# A helical minibinder against a Bacillus capsid protein

The surface this binder covers, on a putative minor capsid protein from Bacillus, runs from an N-terminal loop and short helix across neighboring strands to a loop near the C-terminus. It mixes nonpolar side chains with charged ones.

Target sequence: MVKPIPIQLLIHSVQYEEFKGSGSFGDEWEASKALTNVRVEAPTTLQRTETREDKVAQAILFYDCALSNPKNIQFKENDKITFNNKTMYVKTVDPIYGFTLHHYELVLV

Starting binder, 80 residues: GEEEEYEYPYYRQFFRLFFRLLENVVNGEAEYDSDEEILRVLLREYSEDIEEALDRMEERYPRAVRRVRRLLREFRRRNQ

Predicted structure:
């Protein structure tokens, strides 16, 4: 129905760890898995200059529901993303809809 | 129409990604070594989507569309 993000833009793989929650010994994440066919870009000037936050945006990750893998990921705040040996954390999850859910944009801090 | 309403989020997001890619490449600020070749592939393989995105964005974002058209002319001129 609606075309996916062009595959040619989705050149990256990242390591993803789903946030489990906080326990007695600190925060815990699920085992790492690769997200493939994603794109990582620098944040916009607006995203970098937001100062109300404890952390500044480091990247925006694009995940296409048709082309990225694995499927059926439920992204949430505090999920961990490692790209080029840099560990970042999901601050916001922005689901983008066409007729149905089309892709996610994740702000990483 | 209804088909246009369903497709608008795609063309808006495509326009955002394409514009950023094009602007970065033309300004010598490409984020990844492959981005210039990716732009060339999009111009070749996604020409209909590019034109449709420009057409759909023109009414709401005429200044952005004009900037994209200028950047396209500059990129094509440099690659003659």
């Amino acid at each position: 129905m609606v075309k996916p993000i062009p595959i040619q833009l989705l050149i990256h793989s990242v390591q993803y760890e789903e946030f489990k929650g906080s326990g007695s010994f600190g925060d815990e994440w699920e085992a790492s898995k690769a997200l493939t066919n994603v794109r990582v870009e620098a944040p916009t000037t607006l995203q970098r200059t937001e100062t109300r936050e404890d952390k500044v945006a480091q990247a925006i990750l694009f995940y296409d529901c048709a082309l990225s893998n694995p499927k059926n990921i439920q992204f949430k705040e505090n999920d961990k993303i490692t790209f080029n040996n840099k560990t970042m954390y999901v601050k916001t999850v922005d689901p983008i809809y066409g007729f149905t859910l089309h892709h996610y944009e994740l702000v990483l801090v | 129409g209804e088909e246009e309403e369903y497709e608008y989020p795609y063309y808006r997001q495509f326009f955002r990604l394409f514009f950023r890619l094009l602007e970065n490449v033309v300004n010598g600020e490409a984020e990844y070594d492959s981005d210039e070749e990716i732009l060339r592939v999009l111009l070749r393989e996604y020409s209909e989507d590019i034109e449709e995105a420009l057409d759909r964005m023109e009414e709401r974002y005429p200044r952005a569309v004009r900037r994209v058209r200028r950047l396209l002319r500059e990129f094509r001129r440099r690659n003659q």

All complexes described here are computer models, and the binding outcomes are predicted from them rather than measured. Each mutant carries replacements in the parent sequence, meaning the best binder so far.

## Helix 1 and the target's N-terminal segment

Does E5->L/L21->V make the association less stable? No, it is predicted to become more stable, and this mutant becomes the parent sequence. Position 5 has no steady target contact either way. Binder L21 only grazes target L9 and R39, whereas V21 rests against L9, and binder L17 gains contacts with target R39 and E41. The smaller valine may let the helix settle better, though neither replacement is tested alone.

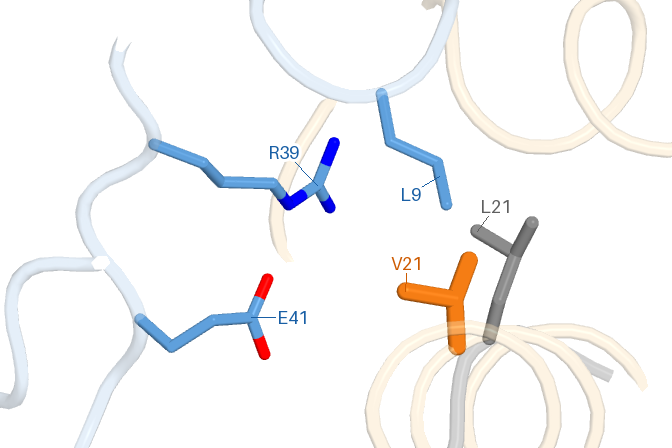
L21->V near target L9, R39 and E41, with the old side chain gray, the new one orange and target residues blue. In every panel, a dashed line is a polar contact in that particular model; some don't hold up in repeat predictions, and the text doesn't count them.

If we make F14->L/F18->Y, do we lose affinity? Yes, predicted affinity falls sharply. In the parent sequence, F14 covers target K3, P4 and P6, while F18 brushes target L9. The mutant cannot be placed reliably. Losing a ring against the prolines, or adding a hydroxyl in nonpolar surroundings, could be responsible.

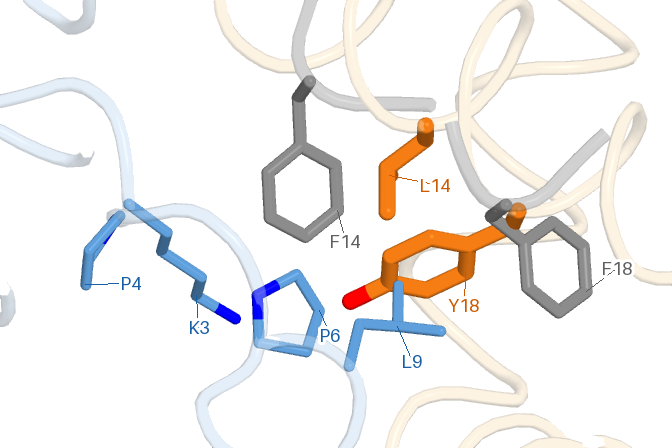
F14->L/F18->Y laid onto the parent's pose, with target K3, P4, P6 and L9.

## Helix 2 along the target's short helix

Does L42->W make this a weaker binder? Yes, it is predicted to be far weaker. Binder L42 fits against target P6, Q8 and L9. With tryptophan no dependable pose emerges, suggesting that the indole is too bulky for this spot.

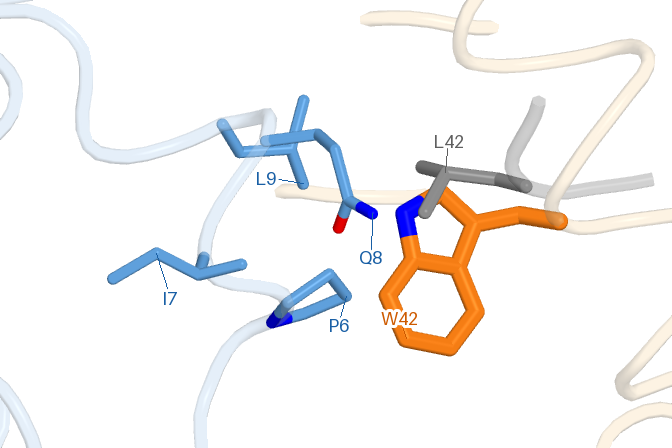
L42->W beside target P6, I7, Q8 and L9.

Would I38->Y/L42->V/E45->H be a stronger or a weaker candidate? Much weaker, the prediction suggests. Binder I38 and L42 both lie against target Q8 and L9, and binder E45 hydrogen-bonds to that glutamine. The mutant's placement is uncertain, but enlarging one aliphatic side chain, shortening another and changing the polar partner plausibly spoils the fit.

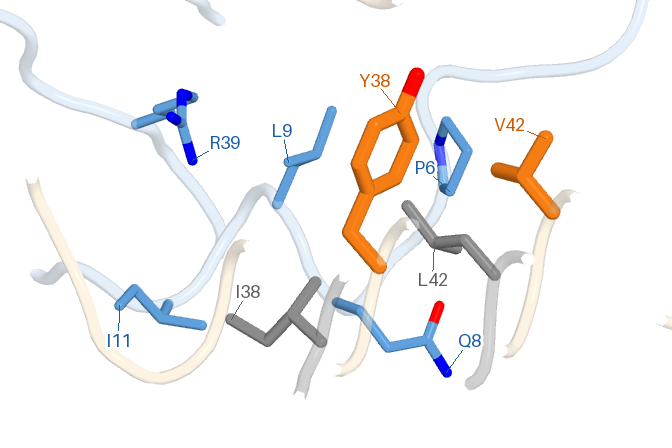
I38->Y/L42->V with target P6, Q8, L9, I11 and R39.

Should E45->W be considered a downgrade from the parent sequence? Yes, a large predicted downgrade, with no trustworthy pose. Tryptophan cannot accept a hydrogen bond from target Q8 as glutamate can, and its bulk may also crowd this edge of the interface.

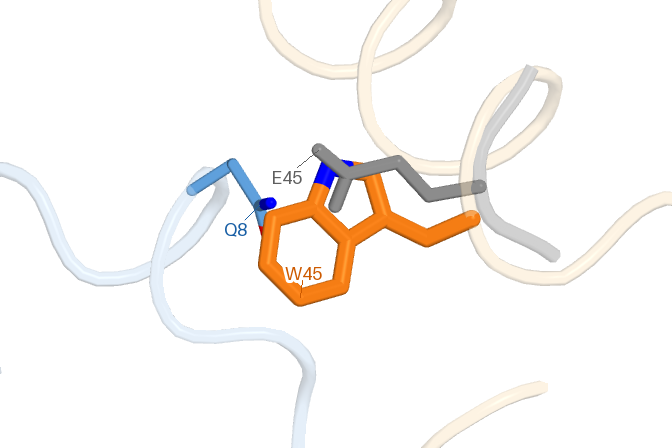
E45->W laid onto the parent's pose beside target Q8.

## Helix 1 over the target's strands

Does L17->K make the association less stable? Yes, modeled stability drops greatly. Binder L17 sits among target L9, R39, E41 and F62. The lysine mutant finds no convincing pose, probably because burying a charge beside leucine and phenylalanine is costly even with a glutamate nearby.

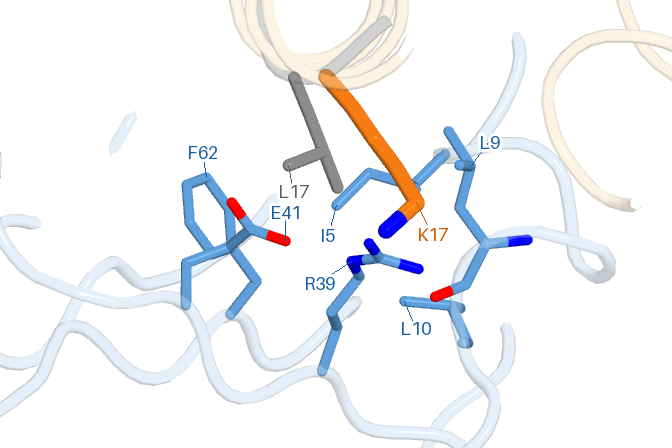
L17->K laid onto the parent's pose among target I5, L9, L10, R39, E41 and F62.

If we make L17->F, do we lose affinity? Yes, computed affinity falls steeply, and the pose is again uncertain. Phenylalanine is nonpolar too, so the site by target L9 and F62 appears to select for leucine's size and shape as well.

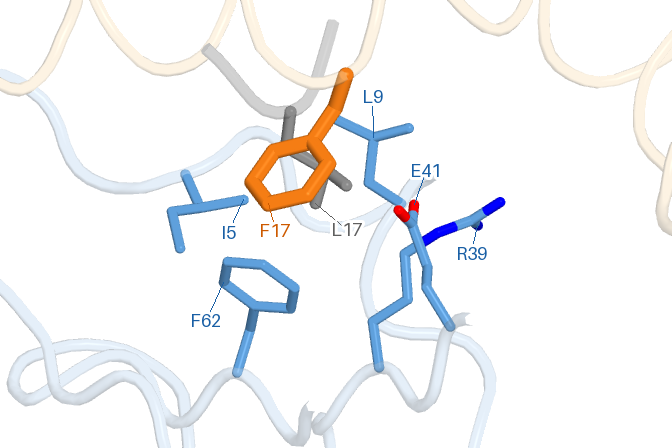
L17->F among target I5, L9, R39, E41 and F62.

Does P9->V/R20->H/D35->E make this a weaker binder? Yes, it is predicted to be weaker. Binder V9 only skims target Y97. H20 hydrogen-bonds to target E41 and touches T44, but gives up arginine's salt bridge to E41 and its bond to the target A42 backbone. On helix 2, E35 keeps the salt bridge to target R39 while bringing negative charge near E41. Less favorable electrostatics may contribute, as may binder E31's lost packing against target E41 and A42.

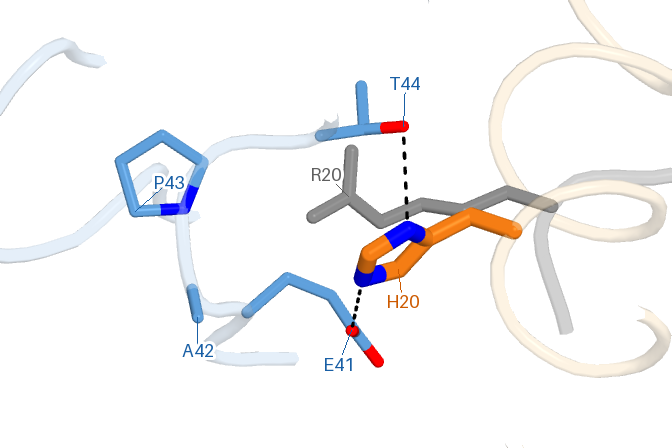
R20->H with target E41, A42, P43 and T44.

Would P9->A/Y10->I/L17->W be a stronger or a weaker candidate? Far weaker, by prediction, and without a reliable pose. In the parent sequence, P9 has no steady contact and Y10 touches target V2. An oversized residue 17 would fit the phenylalanine result, although the other replacements may share the blame.

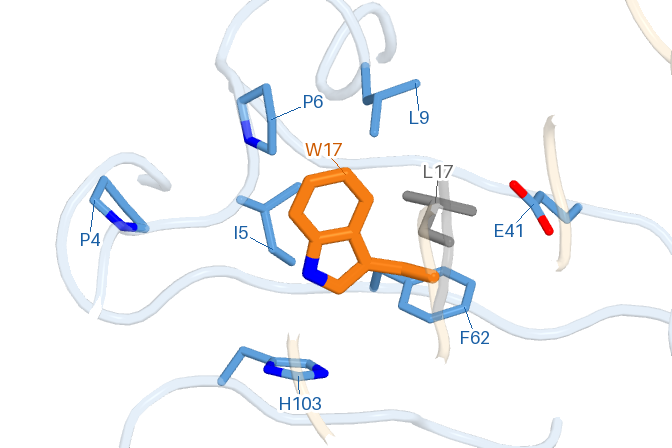
L17->W near target I5, L9, E41, F62 and H103.

## Helix 2 and the loop before it

Is S34->E/Y46->R a downgrade? No, it is essentially a lateral move in predicted binding. Position 34 loses a glancing contact with target I11. Binder Y46 lies on target P6, whereas R46 sits near the like-charged target K3. These changes look unfavorable, so the contacts do not explain the tolerance. The parent sequence stays.

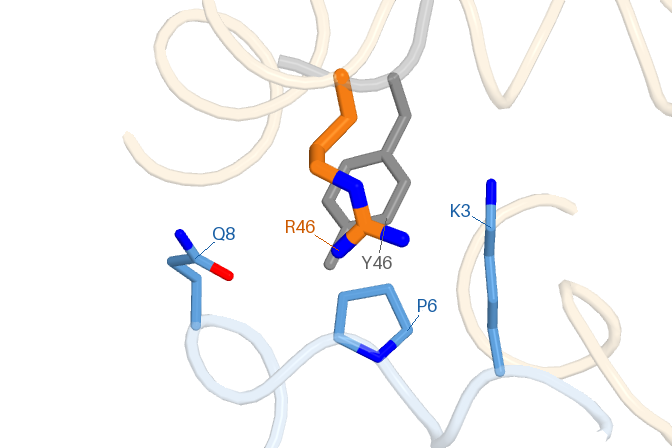
Y46->R with target K3, P6 and Q8.

Does E31->A/Y32->K make the association less stable? Yes, much less stable in the model. These loop residues originally hydrogen-bond to the target backbone, E31 at A42 and Y32 at V40, and both bonds disappear. Lysine still touches target I11 but lacks the ring's contacts with H12 and R39, so the loop probably loses its grip.

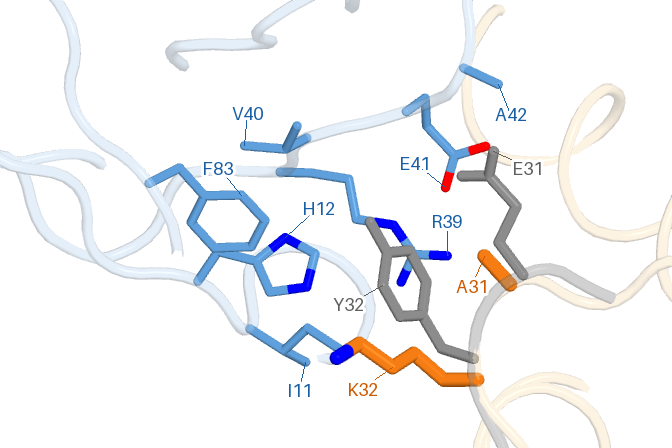
E31->A/Y32->K with target I11, H12, R39, V40, E41 and A42.

If we make E31->L/I38->Y, do we lose affinity? Yes, expected affinity falls a long way. Binder L31 still touches target E41 but loses the hydrogen bond to A42. Binder Y38 keeps target Q8 and loses L9. Both mutants containing I38->Y fare badly, though neither isolates it.

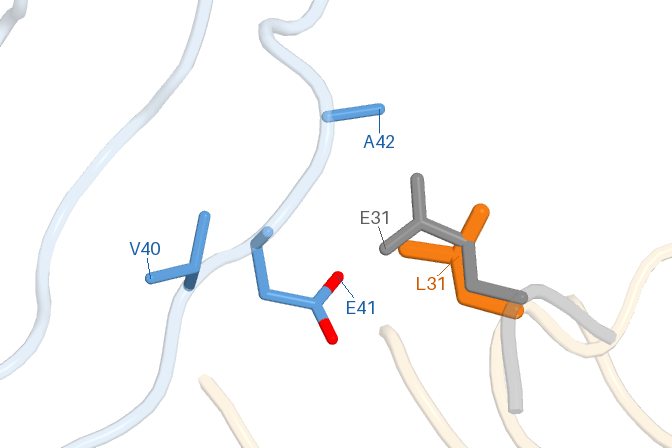
E31->L beside target V40, E41 and A42.

## From the target's prolines to its E41 strand

Does F14->D/V21->G make this a weaker binder? Yes, far weaker by prediction, with no settled pose. Aspartate puts a charge where the binder's ring covers target P4 and P6. Glycine removes the side chain that meets target L9 and may also loosen helix 1.

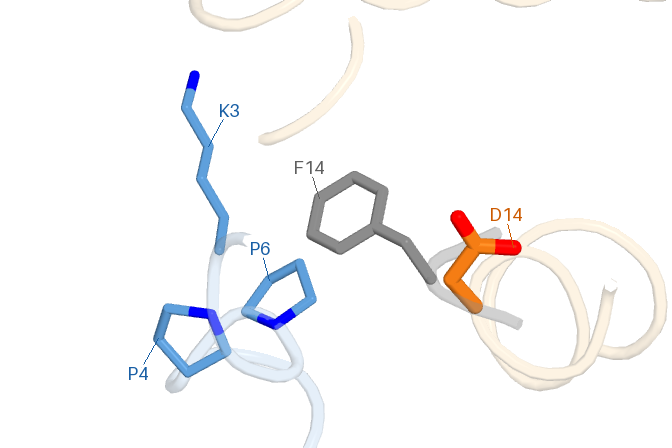
F14->D laid onto the parent's pose, with target K3, P4 and P6.

Would E31->D be a stronger or a weaker candidate? Neither; its predicted binding is about equivalent, and the parent sequence stays. The shorter loop residue remains near the like-charged target E41 while losing its packing and the bond to target A42. That bond therefore seems dispensable, and its loss alone is unlikely to explain the earlier mutants at position 31.

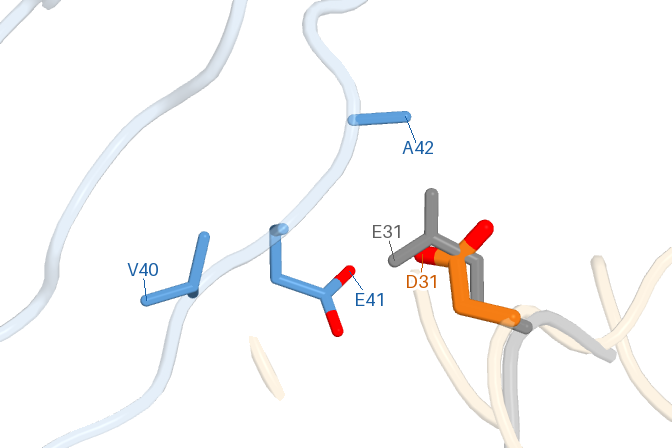
E31->D beside target V40, E41 and A42.

Should R20->P count as a downgrade? No, it is a predicted upgrade and becomes the parent sequence. Arginine's links to target E41 and A42 give way to proline resting on target T44. The pose shifts, bringing binder P9 against target Y97 and H102, and binder Y6 against target V2. Proline often bends helices, so it may reseat helix 1 in a way that outweighs the lost salt bridge.

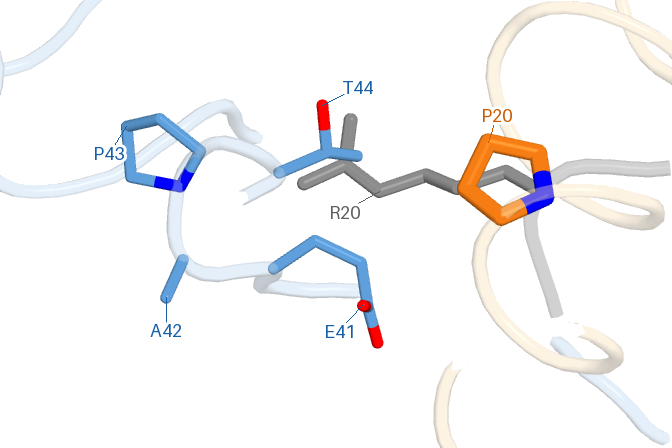
R20->P with target E41, A42, P43 and T44.

Does R16->Q/V21->M/Y32->L make the association less stable? Yes, computed stability is much lower. On helix 1, Q16 still touches target F62 and E105 but loses the salt bridge to E105, while M21 leans on target L9. In the loop, L32 keeps target H12 but loses I11, R39 and the V40 backbone bond. The losses at either 16 or 32 could account for the decline.

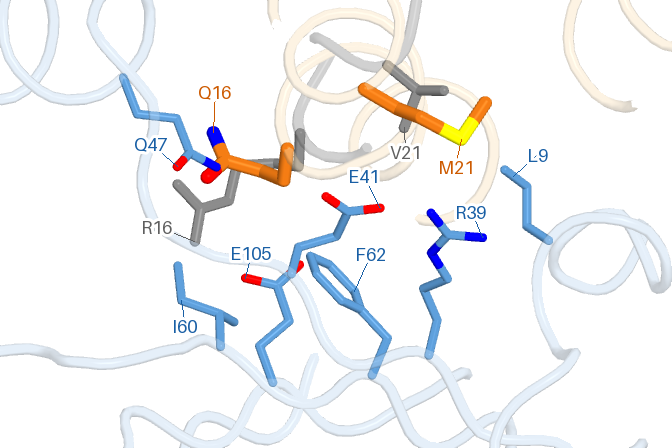
R16->Q/V21->M with target L9, R39, Q47, F62 and E105.

## The target's loops around K3 and F99

If we make E45->D/Y46->Q/D49->L, do we lose affinity? Yes, predicted affinity falls. On helix 2, Q46 takes over the hydrogen bond to target Q8 from position 45, but tyrosine's contact with target P6 is gone. L49 touches target K3 without aspartate's salt bridge. Since an earlier mutant tolerates losing Y46, the acidic residues may matter more, though this is not isolated.

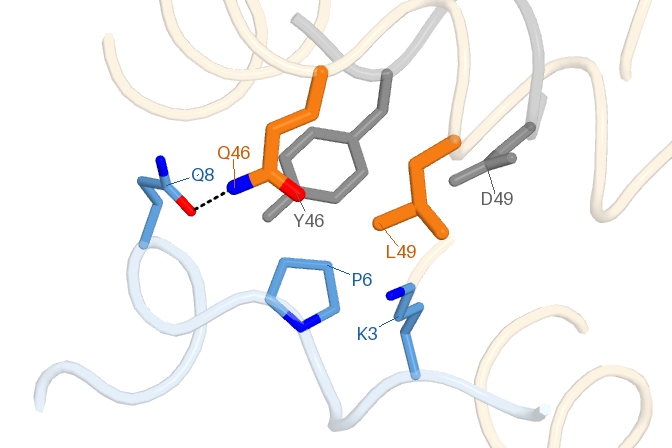
Y46->Q/D49->L with target K3, P6 and Q8.

Does Y6->E/E31->Q/V68->A make this a weaker binder? No, it is predicted to be a stronger one, and the replacements are kept. On helix 1, E6 retains contact with target V2 and F99 and adds hydrogen bonds to the F99 and T100 backbone and the T100 side chain. In the loop, Q31 keeps the bond to target A42 and trades a like-charge encounter with target E41 for a hydrogen bond. Position 68, on helix 3, has no steady target contact. Either polar change could supply the gain.

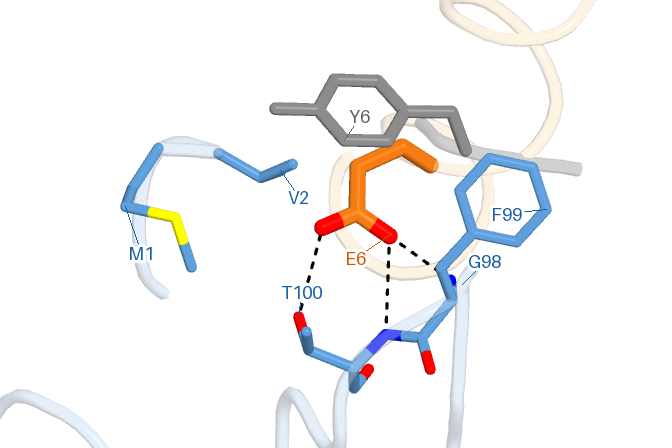
Y6->E with target M1, V2, G98, F99 and T100.

## The whole interface

The best design carries E5->L/Y6->E/R20->P/L21->V/E31->Q/V68->A and is predicted to bind far better than the start.

Its sequence: GEEELEEYPYYRQFFRLFFPVLENVVNGEAQYDSDEEILRVLLREYSEDIEEALDRMEERYPRAVRRARRLLREFRRRNQ

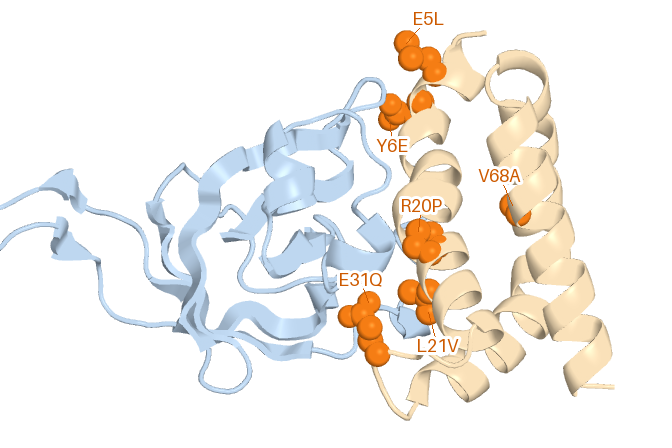
The final complex, with the target pale blue, the binder pale orange and side chains that differ from the start as orange spheres.

The predictions favor a closely fitted nonpolar center: binder L17 against target L9 and F62, and binder I38 and L42 along the target's short helix. Single replacements support leucine at 17 and 42, while the case for I38, F14 and V21 rests on combined changes.

Around that center, they favor proline at 20, tyrosine at 32 reaching the target V40 backbone, and probably glutamate at 6 by target F99 and T100 and neutral glutamine at 31 by target E41. The best design also pairs binder R12 and R16 with target E105, binder D35 with target R39, and binder D49 with target K3.

They disfavor lysine at 17, large aromatic rings at 17, 42 or 45, and combinations that strip away the binder's F14, Y32 or the salt bridges from R16 and D49.